# Designing a minibinder for an octopus UspA domain-containing protein

Target, a UspA domain-containing protein from Octopus: MAMTGEKRNVILAMDGSEHSNFALEFYKRNIYHPRDKVIAVHVPEYHKLQNSPSVITADADNLSEVFKEESGRIQKNVDTIKKRLDDAGLPDAEVKIIAGKPGEAIVHASQEEQAHLIVTGTRGLGTIRRTLVGSVSDYVLHHANVPVLICRHKSH

Starting binder: RSYEYVRTKGNRSLRAEWSADDPRLRVTGRRRDSGTDREIEISLIIDEDLLKALSDDRLEALVSAFLDFLEEFFNQ

The predicted pose of the binder on its target:
């Protein structure tokens, strides 16, 4: 084969929920192309790291303890995401765990990876829409420079 | 001013970087998952507000602690 096909870079925002799993399955069934480079991005909310007074005042021993306490959670996140990607037939999809502000991290990852598409689920049905700042879907829609697919799932 | 720290050992790399163009500090570990072509990346993003609030000693402690965590995490 002399020609390599053009790759399409796709960010999948995954949080381990059924909503993100639905988005993954919808993408794989309806959008996916075999030459897609798929990057799953998970942004855990580590409040201790995102809380400036806590980080500013913590000593070095406390910082090490914080990361040790989060290590198991990070490993579980990685394992869960890998399993869902494998089950969906995406065994080579990359996994990025980014501790930071969720919407910013996803947008930044899309820029770094030169994404052509961002795929995300909704945060579920209990829609207190206008009172929340930092909804990941809202931030991504406002700041992304590429198409965003938001997959809504009416779950039980 | 830019800052870059890179440590590569086999199929993994650790990196901490900052630049005036993107005034966020990023500390990243990356490794290929065993027996696959899948890359696993774990990173910490320290935004500009937090960077301005941390003393140099505190920032070094935070970066060092996260780098140590990455080293330990990826040794498994």
């Amino acid at each position: 084969m002399a020609m390599t096909g053009e790759k399409r870079n796709v960010i999948l925002a995954m949080d381990g929920s059924e909503h993100s799993n639905f988005a993954l399955e919808f993408y794989k069934r309806n959008i996916y192309h075999p030459r897609d480079k798929v990057i799953a991005v998970h942004v855990p909310e580590y409040h201790k790291l995102q809380n400036s007074p806590s980080v500013i005042t913590a000593d070095a021993d406390n910082l090490s303890e914080v990361f040790k306490e989060e290590s198991g959670r990070i490993q579980k996140n990685v394992d869960t995401i890998k399993k869902r990607l494998d089950d969906a037939g995406l065994p080579d999809a990359e996994v990025k765990i980014i501790a930071g502000k969720p919407g910013e991290a996803i947008v930044h990852a899309s820029q770094e990876e030169q994404a052509h598409l961002i795929v995300t689920g909704t945060r579920g049905l209990g829609t207190i829409r206008r009172t929340l700042v930092g909804s990941v879907s809202d931030y991504v829609l406002h700041h992304a420079n590429v198409p965003v697919l938001i997959c809504r799932h009416k779950s039980h | 001013r830019s800052y870059e720290y890179v440590r590569t050992k086999g199929n993994r790399s650790l990196r901490a970087e900052w630049s005036a163009d993107d005034p966020r500090l990023r500390v990243t570990g990356r490794r290929r998952d065993s027996g696959t072509d899948r890359e696993i990346e774990i990173s910490l993003i320290i935004d500009e507000d937090l960077l301005k609030a941390l003393s140099d000693d505190r920032l070094e402690a935070l970066v060092s602690a996260f780098l140590d965590f990455l080293e330990e995490f990826f040794n498994q």

All structures and binding effects described here are computed, not measured.

## The binder's Arg38 loop and second helix

Step 1. What does Arg38→His/Leu54→Tyr/Ala61→Ile do to the starting binder?

Prediction: Binding is much weaker. In a binder loop, Arg38 lies against the target's Lys82, Leu85, Pro91 and Asp92, forms a salt bridge with Asp86, and hydrogen-bonds to the backbone of Leu90, Pro91 and Ala93. The shorter histidine trades the bridge for a hydrogen bond and misses Leu90 and Asp92. That may outweigh the new contacts of Tyr54 and Ile61 with the target's Val55 and Ala60.

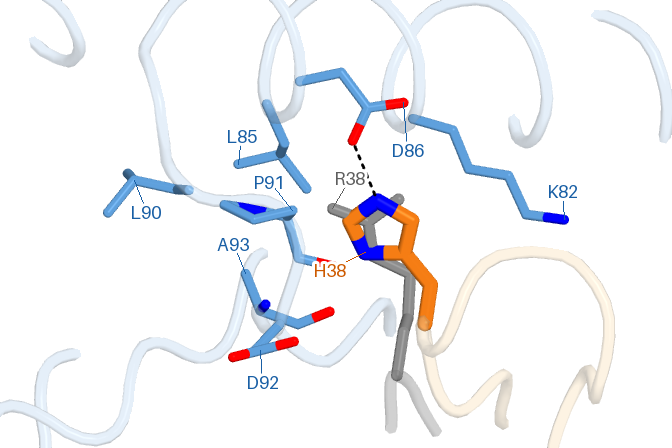
Arg38→His near the target's Asp86 and Pro91, with the old side chain gray, the new one orange and target residues blue. In every panel, a dashed line is a polar contact in that particular model; some don't hold up in repeat predictions, and the text doesn't count them.

Step 2. How does Phe73→Val, in the second helix, fare?

Prediction: It binds more weakly. The phenylalanine ring covers the target's Ile74 and Gln75, whereas valine reaches only Ser71 and probably buries less of that helix.

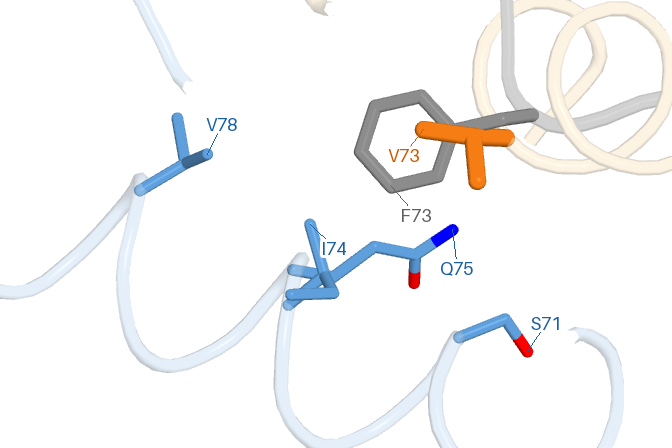
Phe73→Val with the target's Ser71, Ile74, Gln75 and Val78.

Step 3. What follows from Arg38→Thr/Ala53→Ile?

Prediction: This is a far poorer binder, with no reliable placement on the target. Ala53 only grazed the target's Ile56, so losing arginine's reach and charge is the likelier cause, though neither mutation is tested alone.

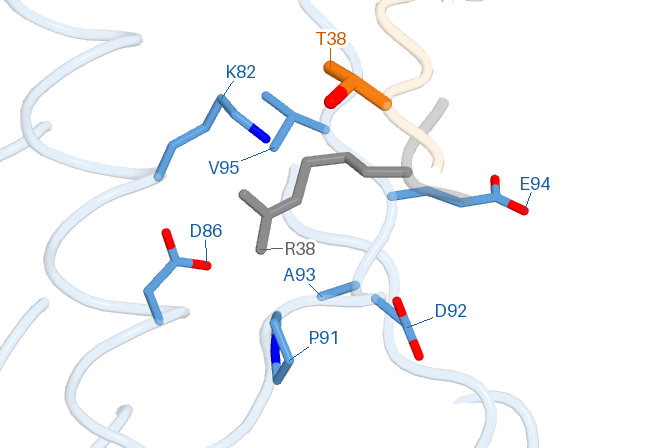
Arg38→Thr with the target's Lys82, Asp86 and Pro91 to Val95.

## The paired strand and its flanking loops

Step 4. What is the effect of Glu41→Trp, in the binder's fourth strand?

Prediction: It is severely damaging. Tryptophan preserves the backbone pairing with the target's Val95 and Ile97 and adds a hydrogen bond to Glu94, but it cannot form glutamate's salt bridge with Lys96. That charge pair seems to matter more than added bulk.

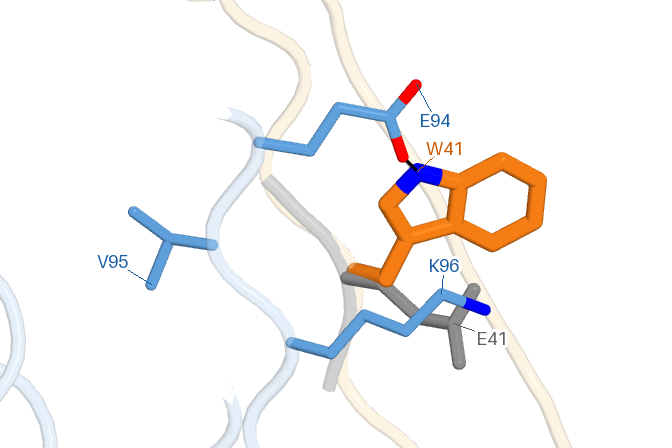
Glu41→Trp beside the target's Glu94, Val95 and Lys96.

Step 5. Where does Arg24→Ser/Ile42→Leu/Ser43→Asn leave the design?

Prediction: It comes out far behind. Ser24 gives up arginine's contact with the target's His108. On the strand, Ile42 touches both Ile74 and Ile97 of the target, while the differently branched leucine keeps only Ile97. Asn43 adds contacts with the target's Ile97 and Ile98, evidently without compensating.

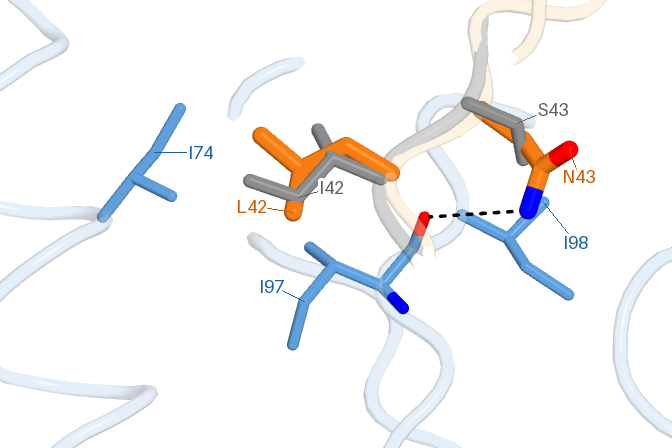
Ser43→Asn and Ile42→Leu with the target's Ile74, Ile97 and Ile98.

Step 6. How does the loop mutation Asp33→Asn perform?

Prediction: The design binds far more weakly. Aspartate forms a salt bridge with the target's Lys82, while asparagine, similar in size but neutral, holds no lasting contact. The negative charge appears to be what counts.

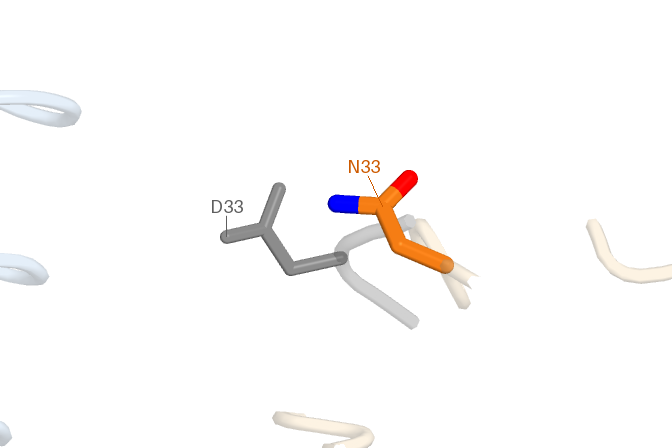
Asp33→Asn, with the old binder laid onto the new pose and no target residue near enough to draw.

Step 7. What about Asp33→Glu/Ala53→Arg/Phe66→Tyr?

Prediction: Binding is essentially unchanged. Glu33 retains the bridge to the target's Lys82, consistent with a need for charge here. Arg53 rests on the target's Ile56, and Tyr66 meets Phe67 as phenylalanine did. The starting design remains the running best.

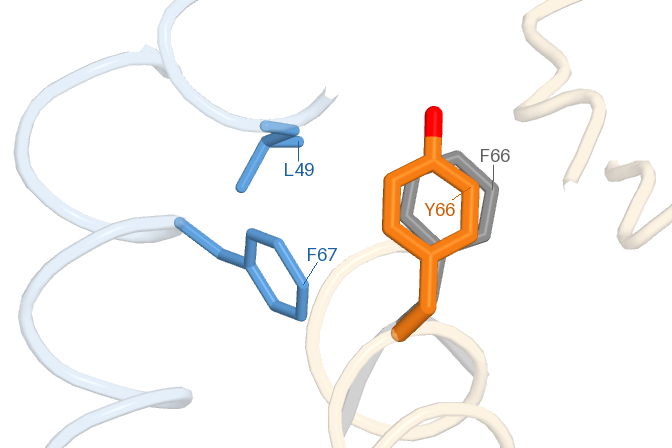
Phe66→Tyr with the target's Leu49 and Phe67.

## Beside the target's His108 and Glu94

Step 8. What does Arg26→Val do in the third strand?

Prediction: The design binds more tightly and becomes the running best. Arginine hydrogen-bonded to the target's His108 and paired with Glu112, whereas valine merely brushes His108. Those losses do not explain the gain, but a small shift in fit might: the binder's Ile45 now meets the target's Ala105, and its Asp49 pairs with Lys101.

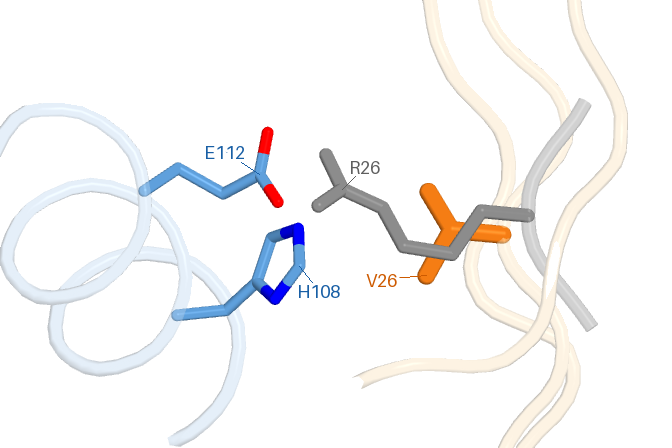
Arg26→Val near the target's His108 and Glu112.

Step 9. How does Glu39→Val, in the fourth strand, compare?

Prediction: It is tolerated, without benefit, and is not kept. Both residues lie against the target's Glu94 and pair with Val95 through the backbone, which needs no particular side chain.

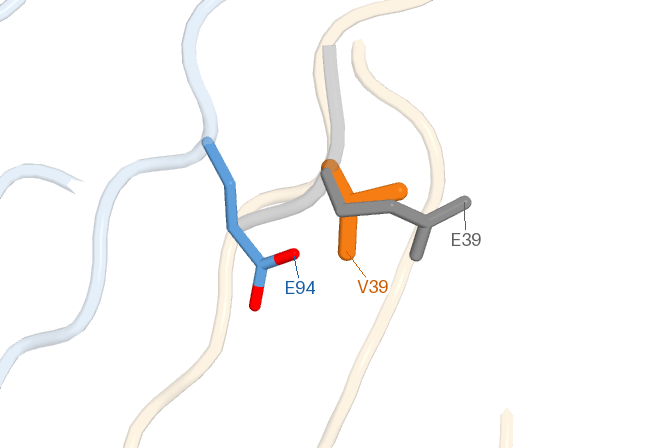
Glu39→Val beside the target's Glu94.

## The binder's helices and position 42

Step 10. What comes of Leu50→His/Arg58→Val/Leu62→Ile?

Prediction: The result is a poorer binder. In the first helix, His50 touches the target's Pro53 instead of Ile56. In the second, Val58 loses arginine's hydrogen bonds to the target backbone from Ile56 to Ala58, and Ile62 exchanges the target's Val55 and Phe67 for Ile56. Disturbed hydrophobic packing may be responsible, but the effects cannot be separated.

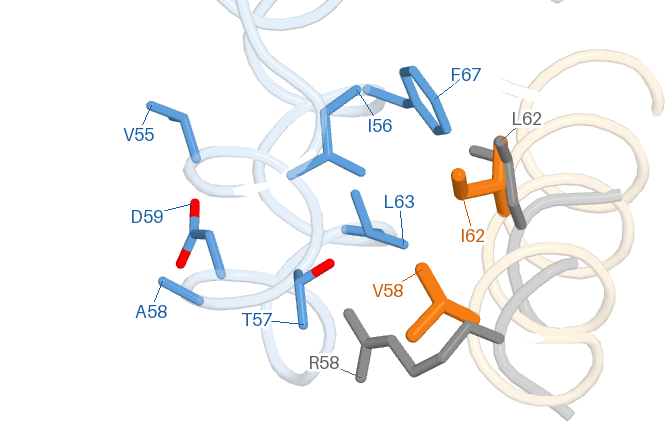
Arg58→Val and Leu62→Ile with the target's Val55 to Asp59, Leu63 and Phe67.

Step 11. How does Arg58→Gln/Phe66→Tyr fare?

Prediction: It comes out ahead and is the new running best. Gln58 only skims the target's Ile56 and Thr57, so arginine's hydrogen bonds seem dispensable. Tyr66 stays on the target's Phe67, and the binder's Leu44 gains contact with the target's Leu49. Tyr66 also featured in neutral step 7, and neither mutation can claim sole credit.

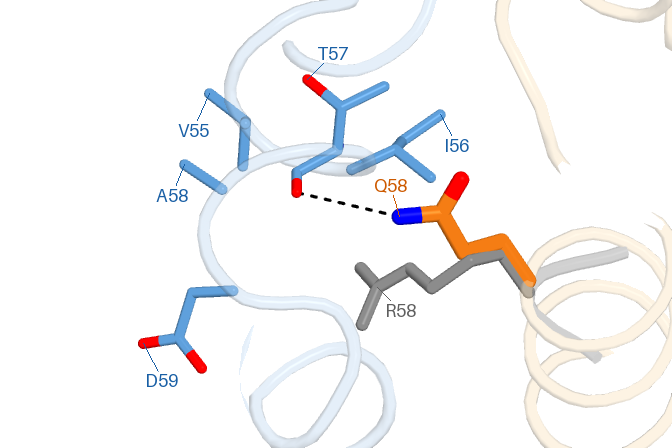
Arg58→Gln with the target's Val55 to Asp59.

Step 12. What is the effect of Ile42→Met/Leu50→Ile?

Prediction: The pair is highly damaging. Ile50 moves from the target's Pro53 to Ile56. Met42, like leucine earlier, keeps the target's Ile97 but loses Ile74, and the binder's Ile40, Leu44 and Ile45 also shed contacts. Isoleucine's branched shape may help seat the whole strand.

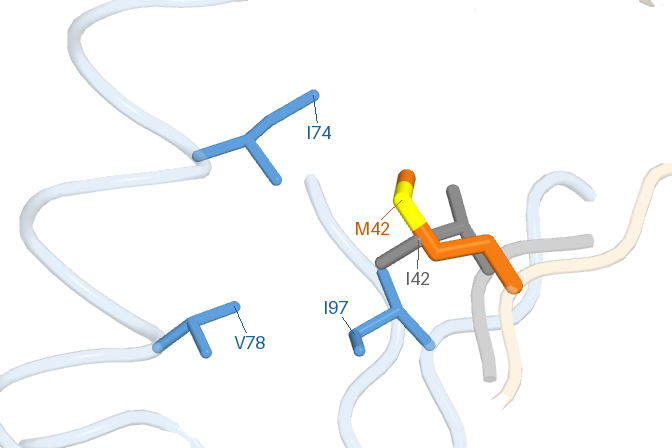
Ile42→Met with the target's Ile74, Val78 and Ile97.

Step 13. What happens with Ile42→Glu/Ala65→Trp/Glu72→Asn?

Prediction: Binding is far weaker, and no dependable complex emerges. Glu42 would put a charge between the target's Ile74 and Ile97, while Trp65 could crowd Leu63 and Phe67, where alanine fitted. Either might suffice. The binder's Glu72 had no stable contact to lose.

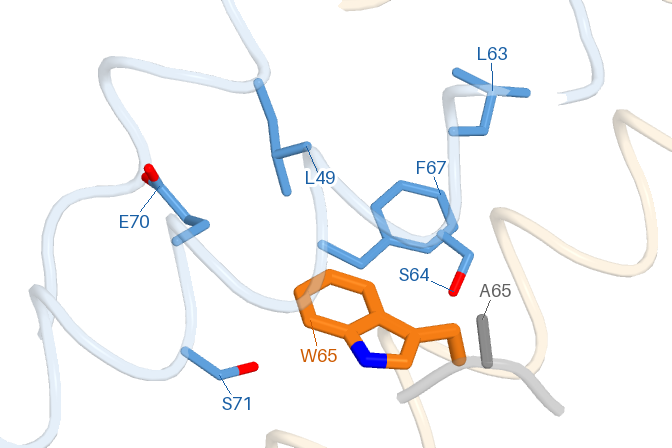
Ala65→Trp with nearby target residues, including Leu49, Leu63 and Phe67.

Step 14. Where does Ile42→Asn/Leu54→Ser/Gln58→Arg land?

Prediction: It falls behind. Asn42 also misses the target's Ile74, and the small, polar Ser54 abandons leucine's contact with Ile56. The restored Arg58 rests on the target's Thr57. Lost hydrophobic contact is a plausible cause.

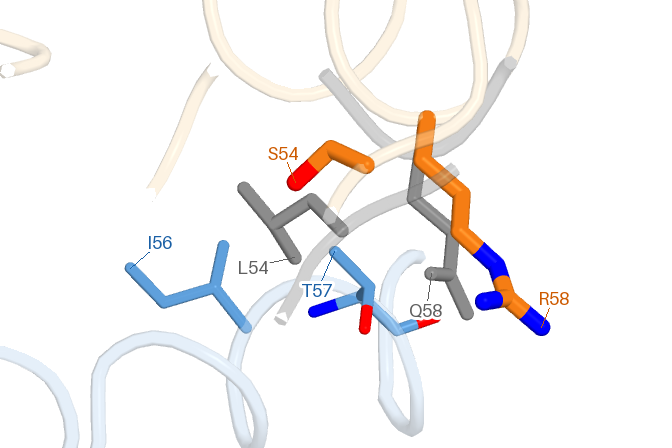
Gln58→Arg and Leu54→Ser near the target's Ile56 and Thr57.

## Around the rim

Step 15. What does Pro23→Ser/Arg24→Leu/Ala61→Arg do?

Prediction: This is a better binder, and it becomes the running best. By now Arg24 only grazes the target's Glu104, whereas leucine sits against His108. Ser23 makes no persistent contact, and Arg61 just brushes the target's Ala60 and Leu63. Leu24 is therefore the likeliest contributor, though it is not tested alone.

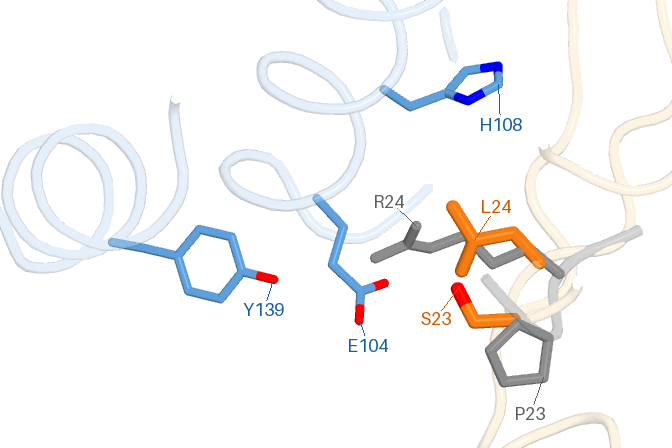
Arg24→Leu and Pro23→Ser with the target's Glu104, His108 and Tyr139.

Step 16. How does Glu72→Asp, in the second helix, perform?

Prediction: It makes no real difference and is dropped. Shortening the side chain removes only a glancing contact with the target's Lys68.

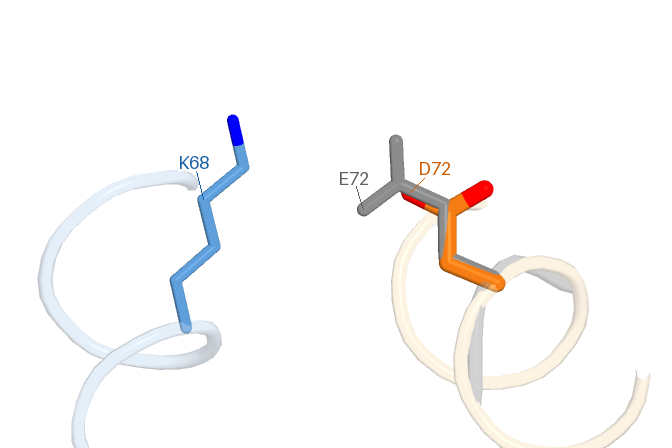
Glu72→Asp near the target's Lys68.

Step 17. What about the loop mutation Asp47→Tyr?

Prediction: It is tolerated, with no gain, and is not adopted. Aspartate pairs with the target's Lys101 but sits near the like-charged Glu104. Tyrosine lies against both and Gly100, and hydrogen-bonds to the Lys101 backbone. Gains and losses seem to cancel.

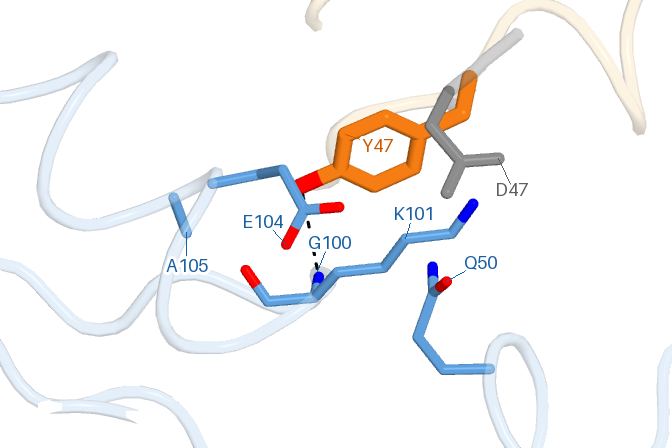
Asp47→Tyr with the target's Gln50, Gly100, Lys101, Glu104 and Ala105.

Step 18. How does Glu39→Val fare on the current running best?

Prediction: It again comes out level and is not kept. The contact with the target's Glu94 and the backbone pairing with Val95 both persist.

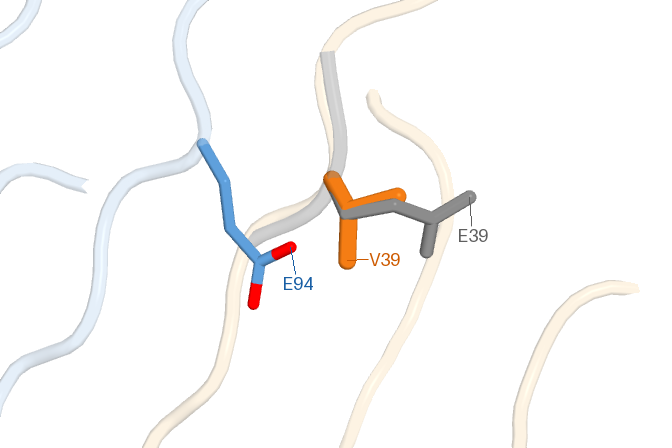
Glu39→Val next to the target's Glu94.

## What this target wants

The overall best is the design from step 15, carrying Pro23→Ser/Arg24→Leu/Arg26→Val/Arg58→Gln/Ala61→Arg/Phe66→Tyr. Its modelled interface is confident, and it is predicted to bind far more tightly than the start.

Final binder: RSYEYVRTKGNRSLRAEWSADDSLLVVTGRRRDSGTDREIEISLIIDEDLLKALSDDQLERLVSAYLDFLEEFFNQ

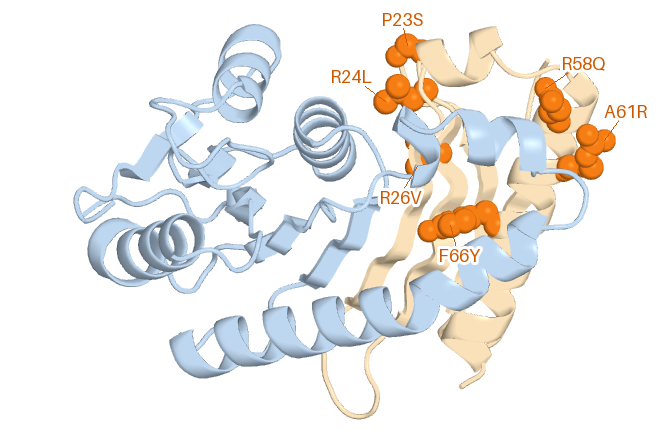
The final complex, with the target pale blue, the binder pale orange and side chains that differ from the start as orange spheres.

The predictions favor a binder strand, residues 39 to 45, paired with the target's backbone at Val95, Ile97 and Ala99. Around it they favor negative charges at binder positions 33 and 41, facing the target's Lys82 and Lys96, and arginine at 38, reaching Asp86 and the nearby backbone. Isoleucine appears best at 42, spanning the target's Ile74 and Ile97, although every replacement came with other mutations.

The favored second helix presents Leu62, a small Ala65, and aromatic residues at 66, 69 and 73 to the target's surface from Leu63 to Gln75. The binder's Leu50 and Leu54 cover the target's Ile56. Near the target's His108, valine is preferred to arginine at binder position 26, and leucine probably is at 24. Binder positions 39, 47 and 72 accept the substitutions tried.

The predictions argue against neutralizing positions 33 or 41, shortening 38 or 73, and reshaping 42. They also caution against treating every modelled polar contact as valuable, since the design improves when those of Arg26 are removed.